# Mutating a minibinder against Imm1

The surface that this minibinder covered on Imm1, an immunity protein from Asanoa, consisted mostly of β-strands and their connecting loops. It included an arginine-rich stretch with exposed backbone and a face of mixed acidic, basic and nonpolar side chains.

Target sequence: MRLERDRWADGRGSRLSRTDPTADQIEAAVRALDQRCHTEVVLTGHDGQYLAVEGGAGEYLVHLGSDEHDDVIALRTPSAPPGEVDVVAAGQVRRVDRRAVVDLATALRAVRAFAVDGRPDSTLYWGSG

Starting binder, 64 residues: NKEEESIVWTQKEFKEMIKFLYEKGVKTGNGETINFEFKGKKYSFSATRIRIFFRRYLKELAKQ

In silico complex, binder last:
Amino acid sequence: MRLERDRWADGRGSRLSRTDPTADQIEAAVRALDQRCHTEVVLTGHDGQYLAVEGGAGEYLVHLGSDEHDDVIALRTPSAPPGEVDVVAAGQVRRVDRRAVVDLATALRAVRAFAVDGRPDSTLYWGSG
Amino acid sequence: NKEEESIVWTQKEFKEMIKFLYEKGVKTGNGETINFEFKGKKYSFSATRIRIFFRRYLKELAKQ
Repeated sequence: MRLERDRWADGRGSRLSRTDPTADQIEAAVRALDQRCHTEVVLTGHDGQYLAVEGGAGEYLVHLGSDEHDDVIALRTPSAPPGEVDVVAAGQVRRVDRRAVVDLATALRAVRAFAVDGRPDSTLYWGSG
Repeated sequence: NKEEESIVWTQKEFKEMIKFLYEKGVKTGNGETINFEFKGKKYSFSATRIRIFFRRYLKELAKQ
């Protein structure tokens, strides 16, 4: 499994990459998301399935995809109020539907499931991405 | 198991690079590493990373 994440300082970005991350390293990377210095974490499995967690500071965007298919599924919060919110992903401010945003606990559940077997946590609410 | 850092760039350079790759029609396959040169800088990304970059680029285009 590979873990990739961004790092931003002084208007410049770099990419940090690690092979065979531990569960603690994966959770630490997600917890370090702050919509400022770290705005994206990507986990890639051996079969080309990937999970991306973007944002931070209580507001996360999570999607799952594959290098074999263009279909993407993304976490939703259907109970969220109508409207949009700004989330920083890959160093860019992006205006997104509030229902596309999940909290840290939900993002970590998705990450833990993916780290175990490369699959989406079926107890969470996934929509088309 | 050590964390490695890639080449540093600005947000503008990154966006231009993604547009270049998308318009060139770069194919993304079974998690292979894609090596290329853009404006005198060498890049190395996994196919997975490029697919995520393209997803963002396409979403931004759809908002225009």

All structures and effects on binding came from computer modelling, not from measurement.

In the starting model, the binder's N-terminal loop ran alongside a target strand, forming backbone hydrogen bonds with target G13, R15 and S17. Its first helix met target W8 and Q92, and its second lay across target V42, Y50 and H63. Each mutant was compared with the parent sequence, meaning the best design up to that point.

## E5V and I7M

The predicted affinity conferred by E5V and I7M roughly equalled that of the parent sequence. In the binder's N-terminal loop, E5 had hydrogen-bonded to target S14 and rested against S14 and L16, which valine only grazed. Methionine at binder position 7 reached target R15, whereas isoleucine had made little contact. A loss and a gain may have cancelled, but neither mutation was tested alone. Neither was kept.

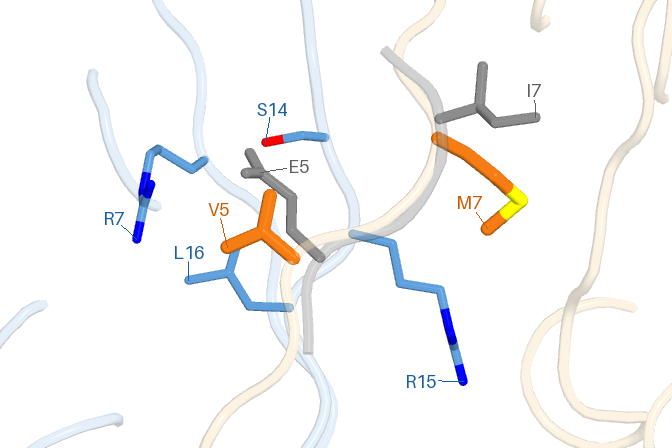
E5V and I7M near target R7, S14, R15 and L16, with old side chains in gray, new ones in orange and target residues in blue. Only one of the repeated predictions is pictured each time, with dashes for its possible hydrogen bonds; the text counts only contacts that most of the models share.

## R49F

Relative to the parent sequence, R49F was predicted to bind better. Binder R49, in the second helix, had formed salt bridges with target E4 and E40, but it also sat close to the positive charge of target R15. Phenylalanine gave up the bridges and lay against R15. Aromatic rings pair well with arginine, so replacing repulsion with packing plausibly outweighed the lost bridges. R49F was carried forward.

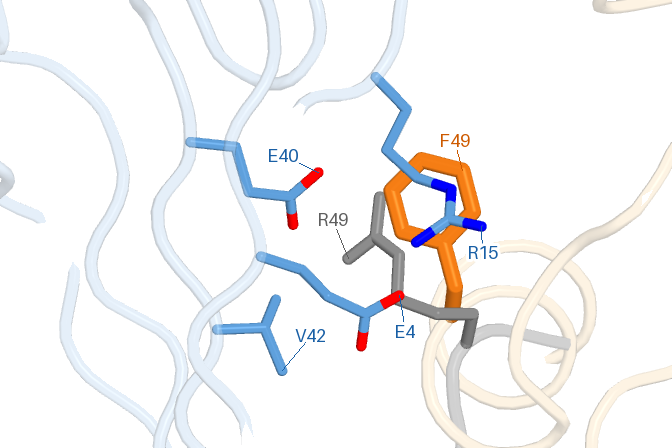
R49F with target E4, R15, E40 and V42.

## E4T

E4T on the binder left modelled binding about level with the parent sequence. Both glutamate and threonine at this loop position paired with target S17 through the backbone, which probably explained why the side chain mattered little. Glutamate stayed.

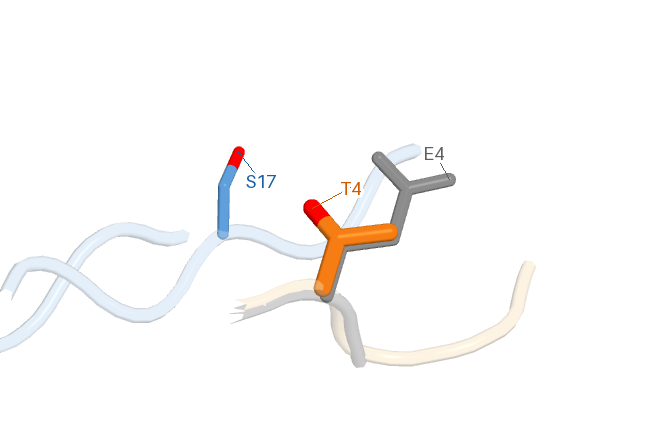
E4T beside target S17.

## R56D

The binder was changed by R56D, and a large predicted impairment followed. Binder R56, in the second helix, had formed salt bridges with target E40 and E54. The mutant could not be placed reliably on the target, so its contacts were unknown. A likely cause was that aspartate both removed the bridges and brought negative charge toward two glutamates. The mutation was dropped.

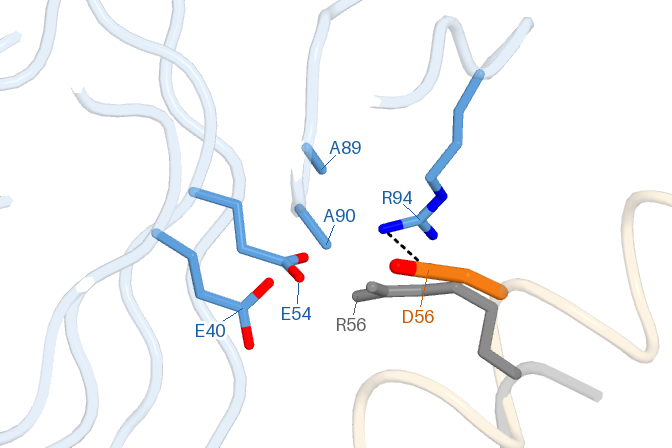
R56D with target E40, E54, A89, A90 and R94.

## S6N

For the S6N mutant, predicted binding deteriorated. Serine in the binder's loop had held the backbone of target R15 with both its main chain and its hydroxyl. Asparagine preserved only the main-chain pairing, perhaps because its longer side chain put the polar group out of position. Serine was retained.

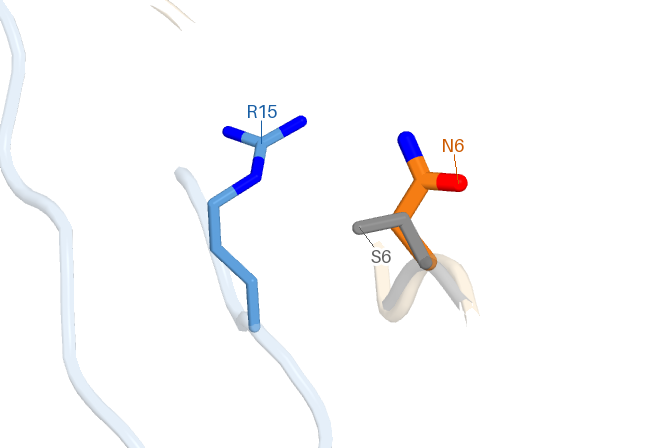
S6N beside target R15.

## K15R

The computed affinity with K15R was about equal to that of the parent sequence. From the binder's first helix, lysine and arginine both leaned on target Q92, as might be expected of two long, positively charged side chains. The mutation was not adopted.

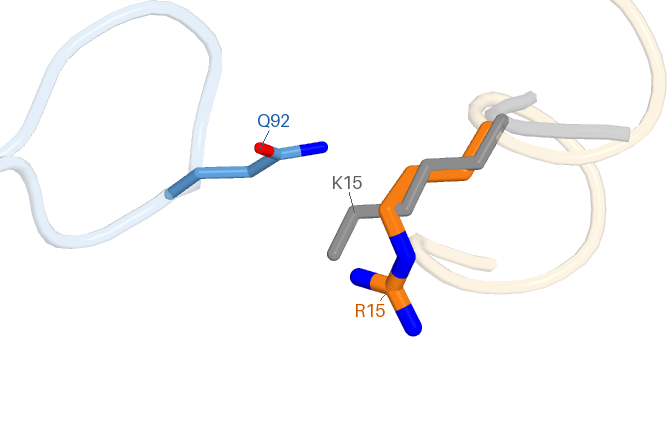
K15R beside target Q92.

## R56Y

Compared with the parent sequence, R56Y was expected to bind better. Despite its salt bridges, binder R56 had placed a positive charge near target R94. Tyrosine hydrogen-bonded to target E54 and packed against E54, A90 and R94. It apparently satisfied the acidic neighbor without repelling the basic one. Aspartate had also removed the positive charge, so the nature of the replacement evidently mattered. R56Y joined the parent sequence.

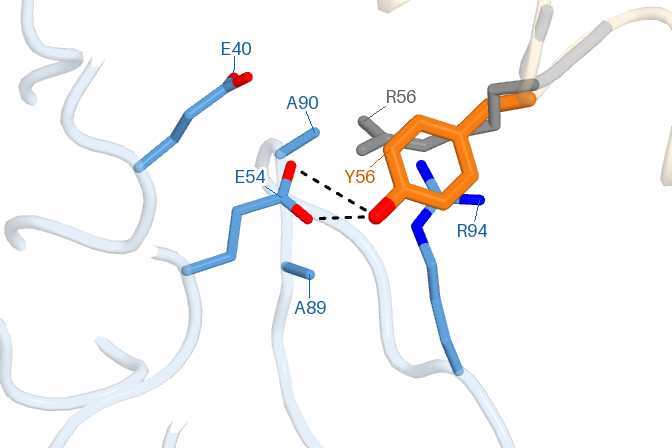
R56Y with target E40, E54, A89, A90 and R94.

## S6R

S6R on the binder sent predicted binding far below that of the parent sequence. Like asparagine, arginine kept the main-chain pairing with target R15 but lost the hydroxyl's hydrogen bond. Serine's packing against R15 disappeared too, as did a hydrogen bond from binder T48 to target T44. Added bulk and positive charge beside an arginine-rich strand may have made this loss the larger one. Serine again stayed.

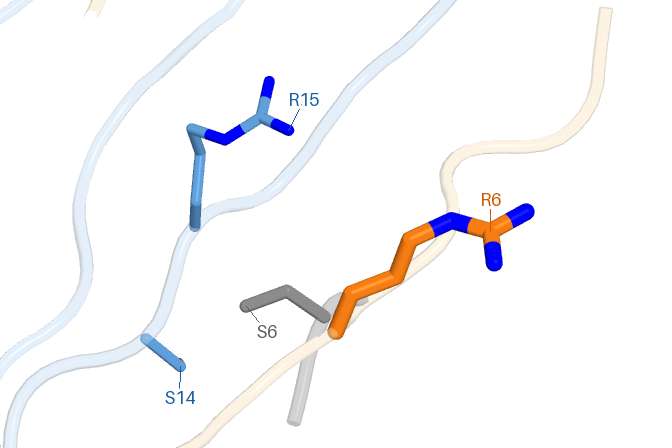
S6R with target S14 and R15.

## F14Q

The mutation F14Q brought an enhancement in modelled binding. In the parent sequence, F14 of the first helix had no lasting contact with the target. Glutamine touched target W8 and hydrogen-bonded to the backbone of target A90, while nearby binder Q11 gained a backbone hydrogen bond to target Q92. The amide probably helped by supplying a polar anchor that a phenyl ring could not. F14Q was kept.

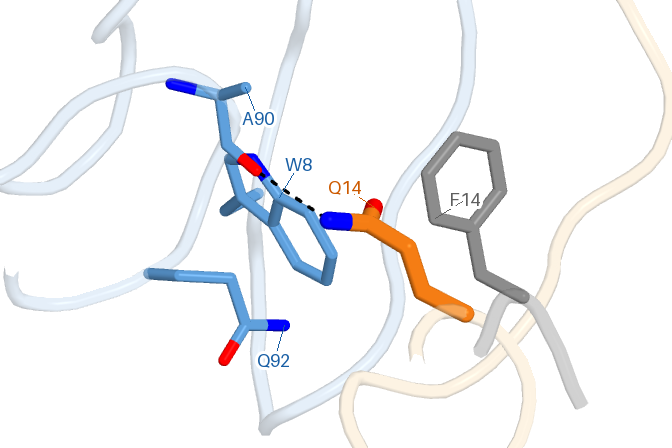
F14Q with target W8, A90 and Q92.

## E5H

For the E5H mutant, binding was predicted to weaken. Binder E5 by now formed a salt bridge with target R7 in addition to its hydrogen bond with target S14. Histidine retained only the contact with target L16, suggesting that the polar interactions were useful. Valine had been tolerated here earlier, but alongside I7M and in a parent sequence that lacked the R7 bridge. E5H was discarded.

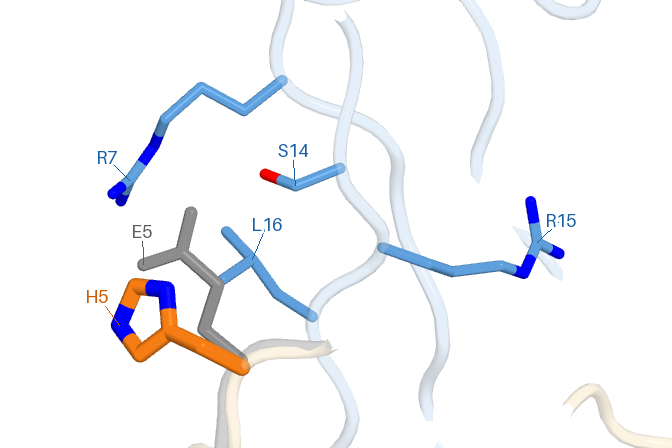
E5H with target R7, S14, R15 and L16.

## V8E and G29K

The predicted affinity conferred by V8E and G29K exceeded that of the parent sequence. Valine in the binder's N-terminal loop had rested on target R12, and glutamate kept that contact while adding a salt bridge. In another binder loop, position 29 only brushed target D67 before and after, although its neighbor N30 gained hydrogen bonds to target G48 and D67. The new charge pair, a shifted loop or both could have been responsible. The mutations were carried forward together.

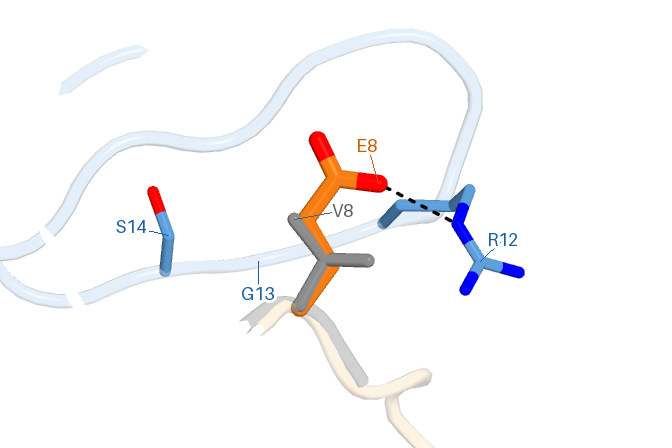
V8E with target R12, G13 and S14.

## W9Y and Q11Y

Relative to the parent sequence, the mutant with W9Y and Q11Y was predicted to bind about as well. Tyrosine at binder loop position 9 preserved the backbone pairing with target G13 but lost contact with target R15. In the first helix, Y11 gave up glutamine's hydrogen bonds to target G91 and Q92 and lay against target W8, G11 and G91. Gains elsewhere, including a salt bridge from binder E60 to target R94, may have compensated. Neither mutation was adopted.

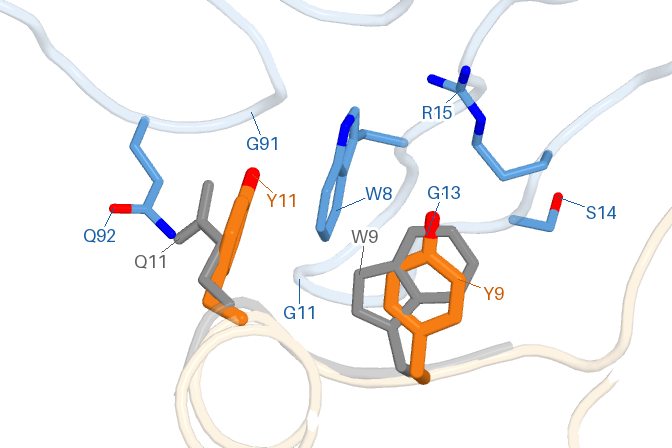
W9Y and Q11Y with target W8, G11, G13, S14, R15, G91 and Q92.

## E8D

With E8D on the binder, computed binding stayed essentially flat. Aspartate maintained both the packing and the salt bridge with target R12, so the shorter acid seemed to reach well enough. Glutamate remained in the parent sequence.

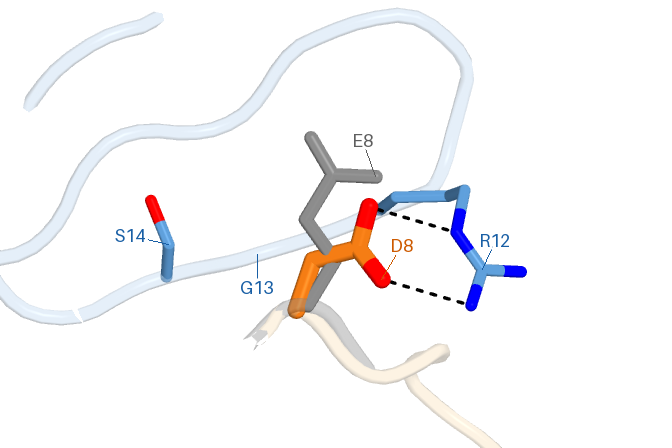
E8D with target R12, G13 and S14.

## W9S

The binder was changed by W9S, with little net effect on predicted binding. Serine lost the tryptophan's packing against target W8, G13, S14 and R15, yet kept the backbone hydrogen bond to G13. The contacts did not explain why so much packing was dispensable, though the tolerance of both serine and tyrosine suggested that the main chain mattered most here. W9S was not kept.

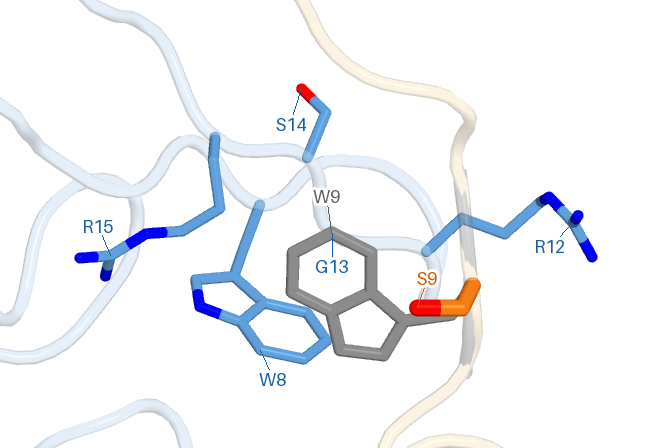
W9S with target W8, R12, G13, S14 and R15.

## F53Q

For the F53Q mutant, modelled binding improved. Phenylalanine in the binder's second helix had contacted target A90, whereas glutamine hydrogen-bonded to target R94. An amide oxygen can accept a hydrogen bond from arginine, which may have suited this polar spot better than a hydrophobic ring. Packing also shifted elsewhere and could have contributed. F53Q entered the parent sequence.

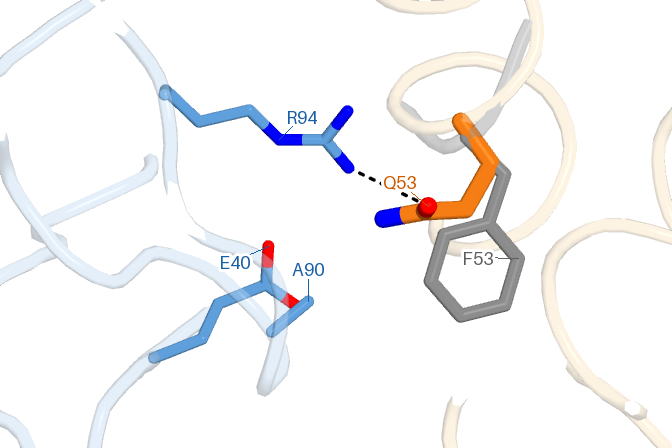
F53Q with target E40, A90 and R94.

## F49V

The predicted affinity conferred by F49V trailed that of the parent sequence. Valine still touched target R15, but a small branched side chain probably covered the arginine less effectively than a flat ring. Binder Q11 also lost its contacts with target Q92. Phenylalanine was retained.

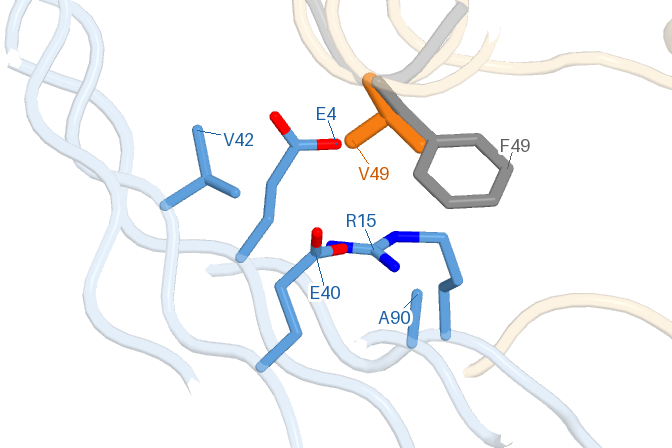
F49V with target E4, R15, E40, V42 and A90.

## The final design and what Imm1 favored

The best design overall carried V8E, F14Q, G29K, R49F, F53Q and R56Y. It was predicted to bind far better than the starting binder, and its interface was modelled with confidence.

Final sequence: NKEEESIEWTQKEQKEMIKFLYEKGVKTKNGETINFEFKGKKYSFSATFIRIQFRYYLKELAKQ

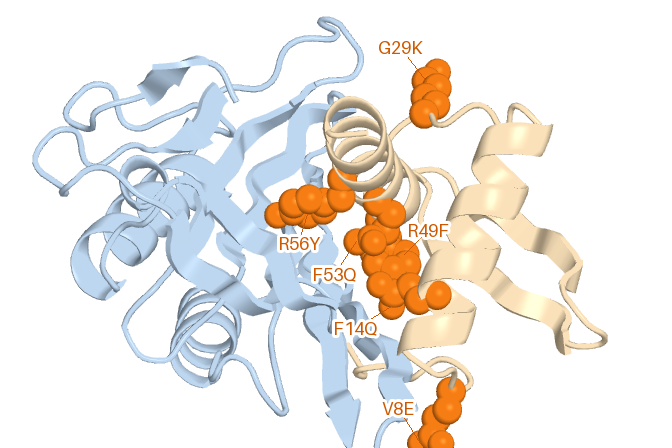
The final complex, with the target in pale blue, the binder in pale orange and side chains that differ from the start as orange spheres.

Along the target's arginine-rich strand, the predictions favored backbone pairing through binder positions 4, 6 and 9. Positions 4 and 9 tolerated the other side chains tried, but position 6 preferred serine, whose hydroxyl reached the backbone of target R15. Acidic residues suited binder position 5, near target R7, and position 8, near target R12, although the benefit of V8E was never separated from that of G29K.

In the binder's helices, the predictions favored neutral side chains matched to their neighbors: an aromatic ring at 49 against target R15, tyrosine at 56 between target E54 and R94, and glutamines at 14 and 53 to hydrogen-bond with target A90 and R94, respectively. They disfavored arginine at binder positions 49 and 56, where salt bridges came with a like charge nearby, as well as valine at 49, histidine at 5 and asparagine at 6. The mutations most worth avoiding, by their predicted cost, put aspartate at position 56 or arginine at position 6.